User: The target is an HTH lysR-type domain-containing protein from an unclassified Mesorhizobium.

Target sequence: MIGPALDIDTVRAFVLVADLRSFTRAAEAMETSQAAVSLKLKRLEERLDCRLLERTPRQVRLSGHGGVFLGRAATA

Starting antibody Fv, numbered sequentially along each chain: VH: QVQLVQSGAEVRKPGASVKVSCKASGDTSDLPVASWVRQAPGQGLEWMGGIIEYYGIINYAQAFQGRVTITANESTSTAYMELSSLRSEDTAIYYCARLKDDIDALAYWGAGTLVTVSS VL: DIQMTQSPSTLSASIGDRVTITCRASEGVSNYLAWYQQKPGKAPKLLIYKASTLQSGAPSRFSGSGSGTDFTLTISSLQPDDFATYYCQQNFGSSWTFGGGTKLEIK

Advisor: The structures and binding effects are all predictions, not measurements, and may be mistaken.

User: What does heavy Y55->I do?

Advisor: It is predicted to bind worse, so the starting design stays. In CDR-H2, the tyrosine lies against target F23, S38 and L41 and hydrogen-bonds to target E45. The mutant has no reliable modelled pose, so the isoleucine's contacts are unknown.

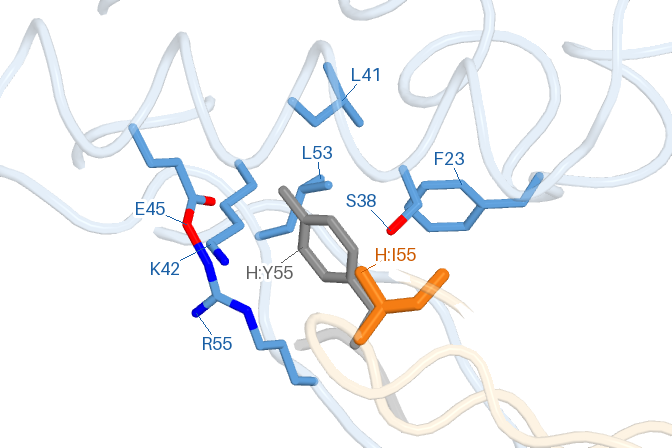
Heavy Y55->I, with the old side chain gray, the new one orange, and target residues including F23, L41 and E45 blue. Here and below, any dashes link polar atoms that lie close in one sampled model; the text follows the consensus of the predictions, so the two can differ.

User: And heavy Y55->F?

Advisor: This is a predicted gain and becomes the best design so far. Removing the hydroxyl costs the hydrogen bond to target E45, but the ring keeps its neighbours and adds target K42, L53 and R55. The site may suit a nonpolar ring better than a hydroxylated one. Elsewhere, light F92 reaches target E28 and heavy Y54 leaves target R51.

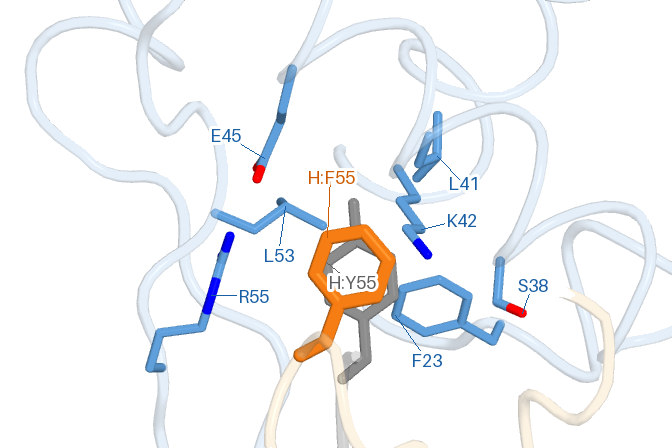
Heavy Y55->F among target F23, E45, L53 and R55.

User: What about heavy F55->N?

Advisor: The mutant is inferior by the score, and phenylalanine stays. The small polar amide touches target F23 and hydrogen-bonds to target S38, but gives up the ring's other contacts, and the antibody shifts position.

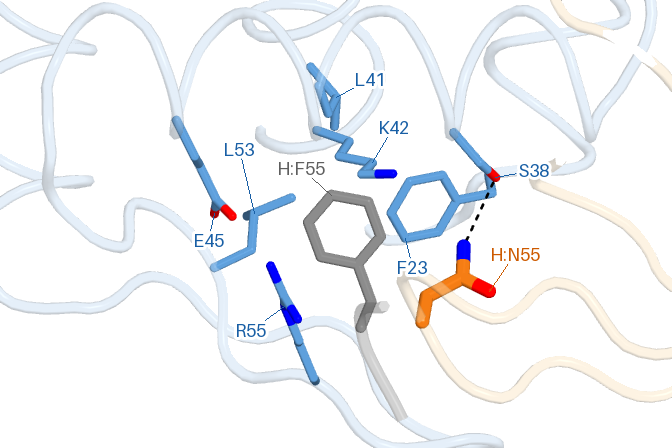
Heavy F55->N near target F23, S38 and L41.

User: How does heavy F55->L fare?

Advisor: It is predicted to weaken binding and is dropped. There is no dependable pose to explain why, though the leucine and isoleucine results suggest that hydrophobicity alone is insufficient here.

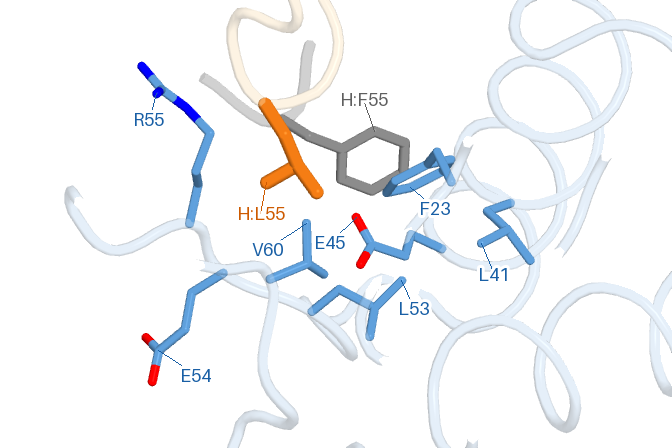
Heavy F55->L with target F23, L41, L53 and V60.

User: What happens with heavy G56->I + heavy D101->E?

Advisor: The pair is superior by the score, and both carry forward. In CDR-H2, glycine only grazes target T56 and P57, whereas isoleucine rests against P57. In CDR-H3, the longer glutamate keeps the contact with target L39 and restores a salt bridge to target R43, present at the start but since lost. Light F92 loses target E28. Neither replacement is tested alone, so neither can take the credit.

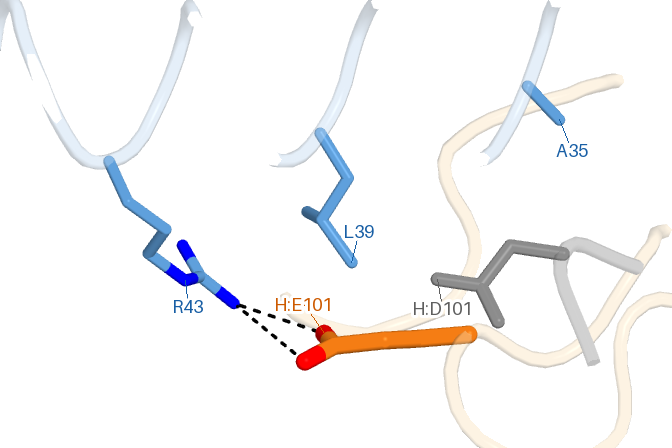
Heavy D101->E beside target A35, L39 and R43.

User: And heavy F55->A?

Advisor: Predicted binding is about unchanged, so phenylalanine remains. Alanine keeps only the packing against target F23, while its backbone hydrogen-bonds to target S38. Other contacts rearrange: heavy Y54 reaches target F23, and the heavy S29 backbone bonds to target R43. These may compensate for the missing ring.

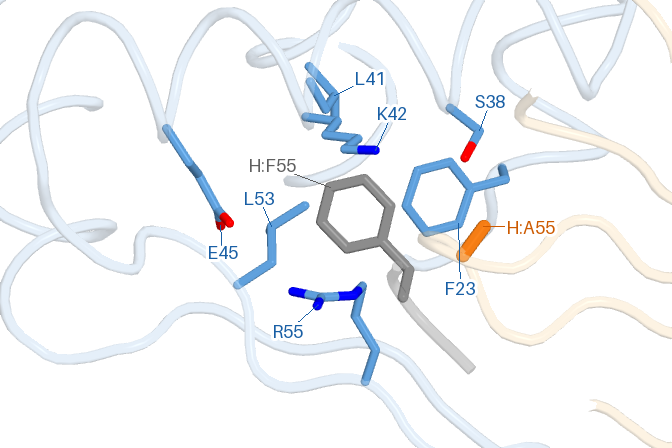
Heavy F55->A facing target F23, S38 and L41.

User: What comes of light F92->P?

Advisor: A predicted loss, which is not kept. The CDR-L3 phenylalanine leans on target E31, while proline makes no lasting contact. The pose moves, breaking links that include heavy N59 to target Q34 and heavy E101 to target R43. Either the lost ring or proline's constrained backbone could be responsible.

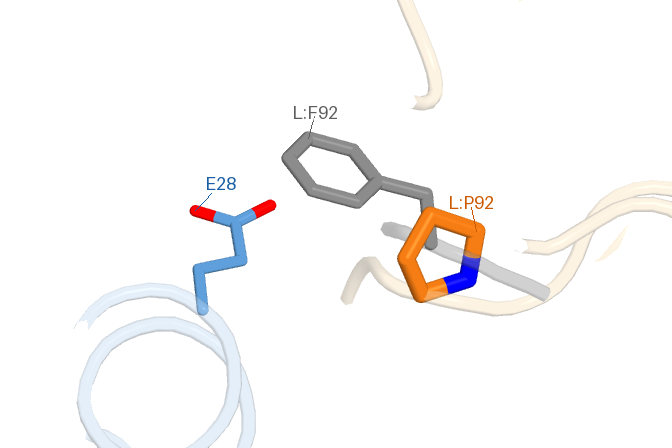
Light F92->P near target E28, with the old binder laid onto the new pose.

User: How about heavy F55->G + light S30->V?

Advisor: This mutant is predicted to bind far worse, and both replacements are discarded. It removes the heavy F55 ring and changes a CDR-L1 serine that just brushes target E31. Glycine might loosen CDR-H2, but without a trustworthy pose or separate mutants, the cause stays open.

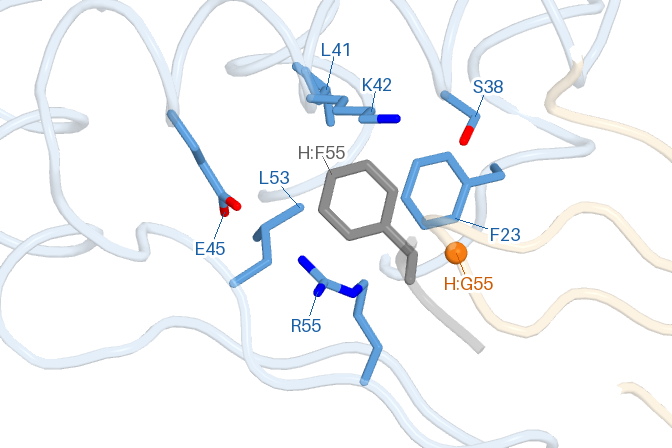
Heavy F55->G amid target F23, L41 and L53.

User: What does light Y32->Q do?

Advisor: It is predicted to strengthen binding and joins the best design so far. In CDR-L1, glutamine still touches target T32 but lacks tyrosine's hydrogen bond to it and contact with target S33. However, light G93 gains a backbone-to-backbone hydrogen bond with target T32, light S30 meets target E31, and light F92 regains target E28. The slimmer side chain may let these loops settle closer.

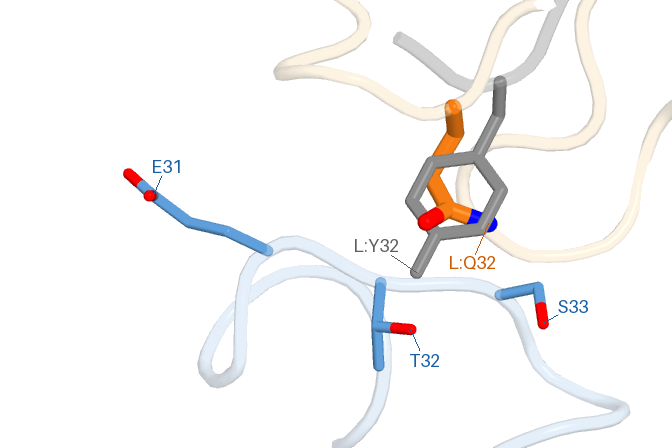
Light Y32->Q alongside target E31, T32 and S33.

User: And heavy D104->S?

Advisor: That is inferior by the score, so aspartate stays. It hydrogen-bonds from CDR-H3 to target S33, whereas the shorter serine merely skims target A36. Light G93 also loses its backbone bonds to target T32 and Q34, suggesting that the aspartate helps seat the light chain.

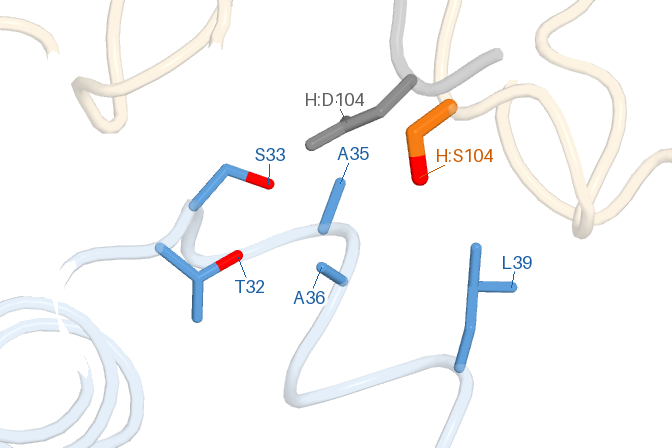
Heavy D104->S near target T32, S33 and A36.

User: What about heavy Y54->L?

Advisor: Binding is predicted to weaken, and tyrosine is retained. Leucine preserves this CDR-H2 position's contact with target K42 and backbone bond to target R55. Its side chain cannot hydrogen-bond to target E45, which plausibly accounts for the loss.

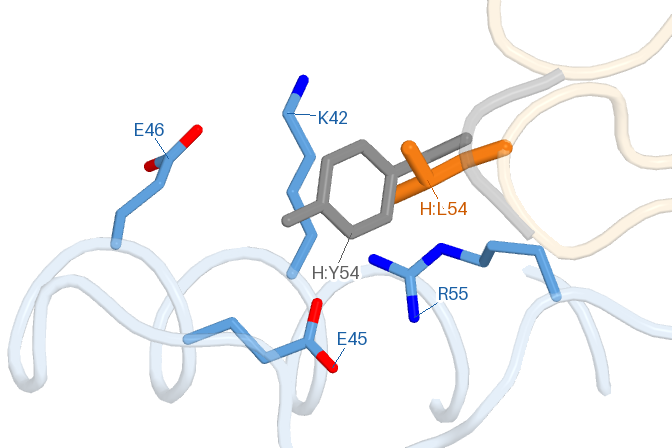
Heavy Y54->L with target K42, E45 and R55.

User: How does heavy P32->L do?

Advisor: It is predicted to bind better and is carried forward. Proline in CDR-H1 touches only target L39, while leucine also covers target A35, probably fitting this nonpolar patch more fully. CDR-H3 gains too: heavy L99 meets target A35, and salt bridges join heavy E101 to target K42 and heavy D102 to target R43.

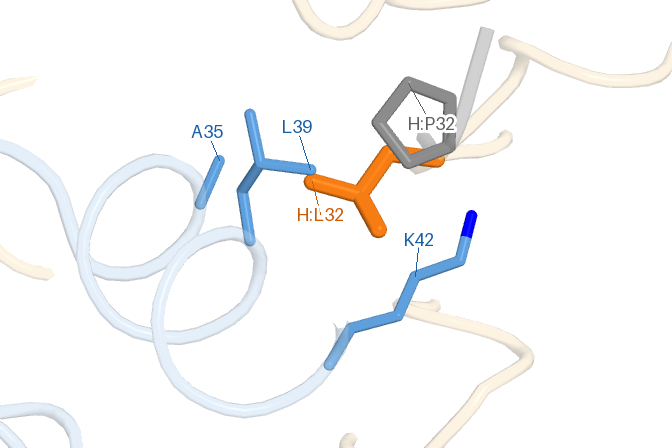
Heavy P32->L beside target A35, L39 and K42.

User: And light W96->F?

Advisor: The two are about level by the score, so tryptophan stays. Neither ring at this CDR-L3 position contacts the target consistently.

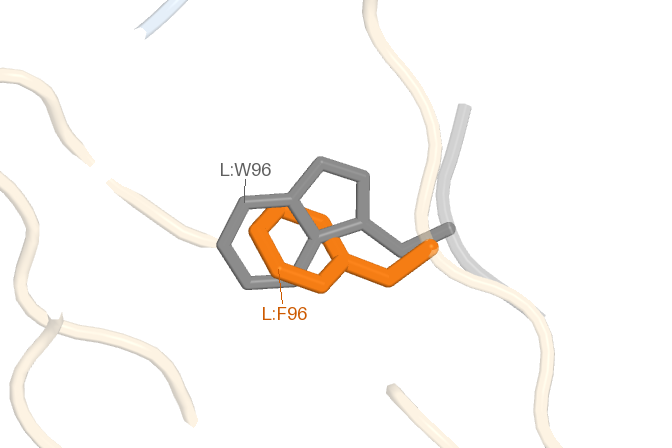
Light W96->F, with no target residue close enough to draw.

User: What happens with heavy Y54->K?

Advisor: It brings a large predicted loss and is dropped. Lysine still touches target K42 and trades the hydrogen bond to target E45 for a salt bridge. But both heavy 54 and heavy F55 lose hold of target R55. A positive charge may sit poorly near target K42 and R55.

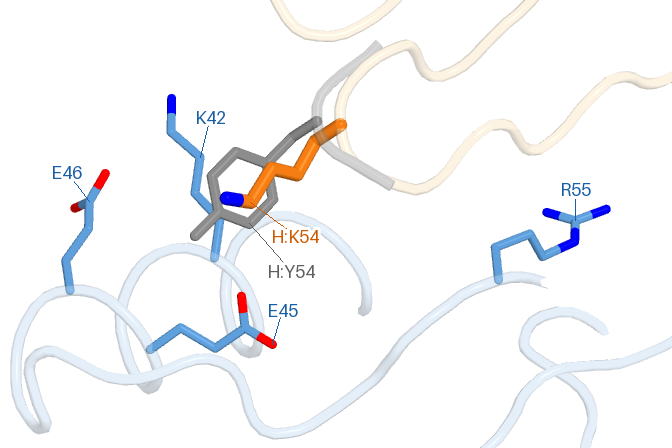
Heavy Y54->K among target K42, E45, E46 and R55.

User: How about heavy I52->V?

Advisor: There is little predicted change, and isoleucine stays. The shorter valine in CDR-H2 scarcely reaches target Q34 and S38, which isoleucine presses against, and heavy D102 loses its bridge to target R43. The contacts do not explain why this costs so little.

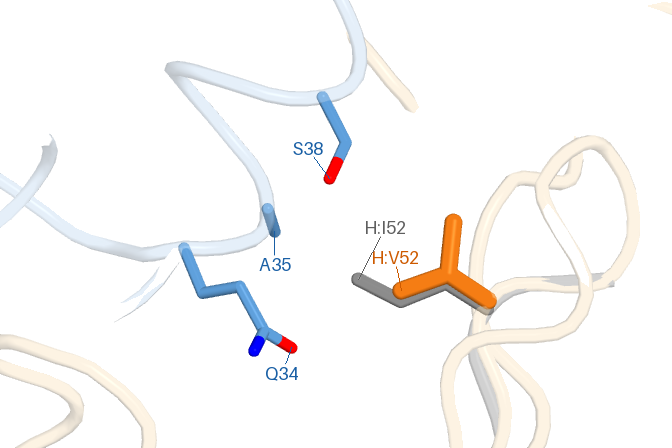
Heavy I52->V near target Q34, A35 and S38.

User: Which design is best overall?

Advisor: The one with heavy P32->L + heavy Y55->F + heavy G56->I + heavy D101->E + light Y32->Q. It is predicted to bind far better than the start, with a confidently modelled interface.

Its sequence: VH: QVQLVQSGAEVRKPGASVKVSCKASGDTSDLLVASWVRQAPGQGLEWMGGIIEYFIIINYAQAFQGRVTITANESTSTAYMELSSLRSEDTAIYYCARLKEDIDALAYWGAGTLVTVSS VL: DIQMTQSPSTLSASIGDRVTITCRASEGVSNQLAWYQQKPGKAPKLLIYKASTLQSGAPSRFSGSGSGTDFTLTISSLQPDDFATYYCQQNFGSSWTFGGGTKLEIK

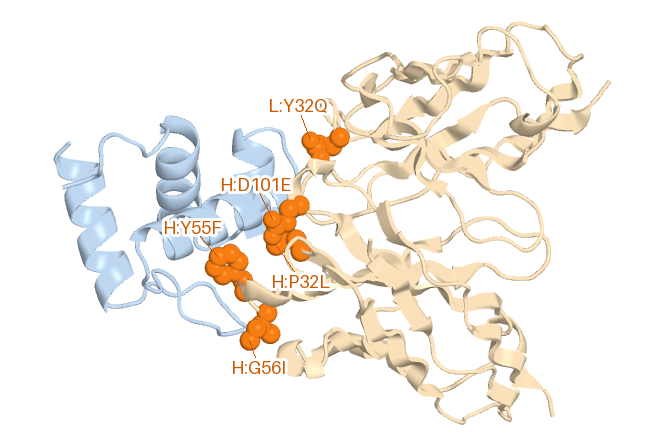
The final complex, with the target pale blue, the binder pale orange and the changed side chains as orange spheres.

User: What does this target want from a binder?

Advisor: The predictions favor two aromatics in CDR-H2: tyrosine at heavy 54, bonding to target E45 and R55, and phenylalanine at heavy 55, against target F23, L41 and L53, although alanine does about as well there. They favor leucine at heavy 32 over target A35 and L39, acidic residues in CDR-H3 facing target K42 and R43, and aspartate at heavy 104 for target S33. Light Q32 and F92 are preferred, with the light G93 backbone bonded to target T32 and Q34.

They disfavor leucine and especially lysine at heavy 54, isoleucine, leucine or asparagine at heavy 55, serine at heavy 104, proline at light 92, and glycine at heavy 55 combined with valine at light 30. Conservative replacements at heavy 52 and light 96 make little predicted difference.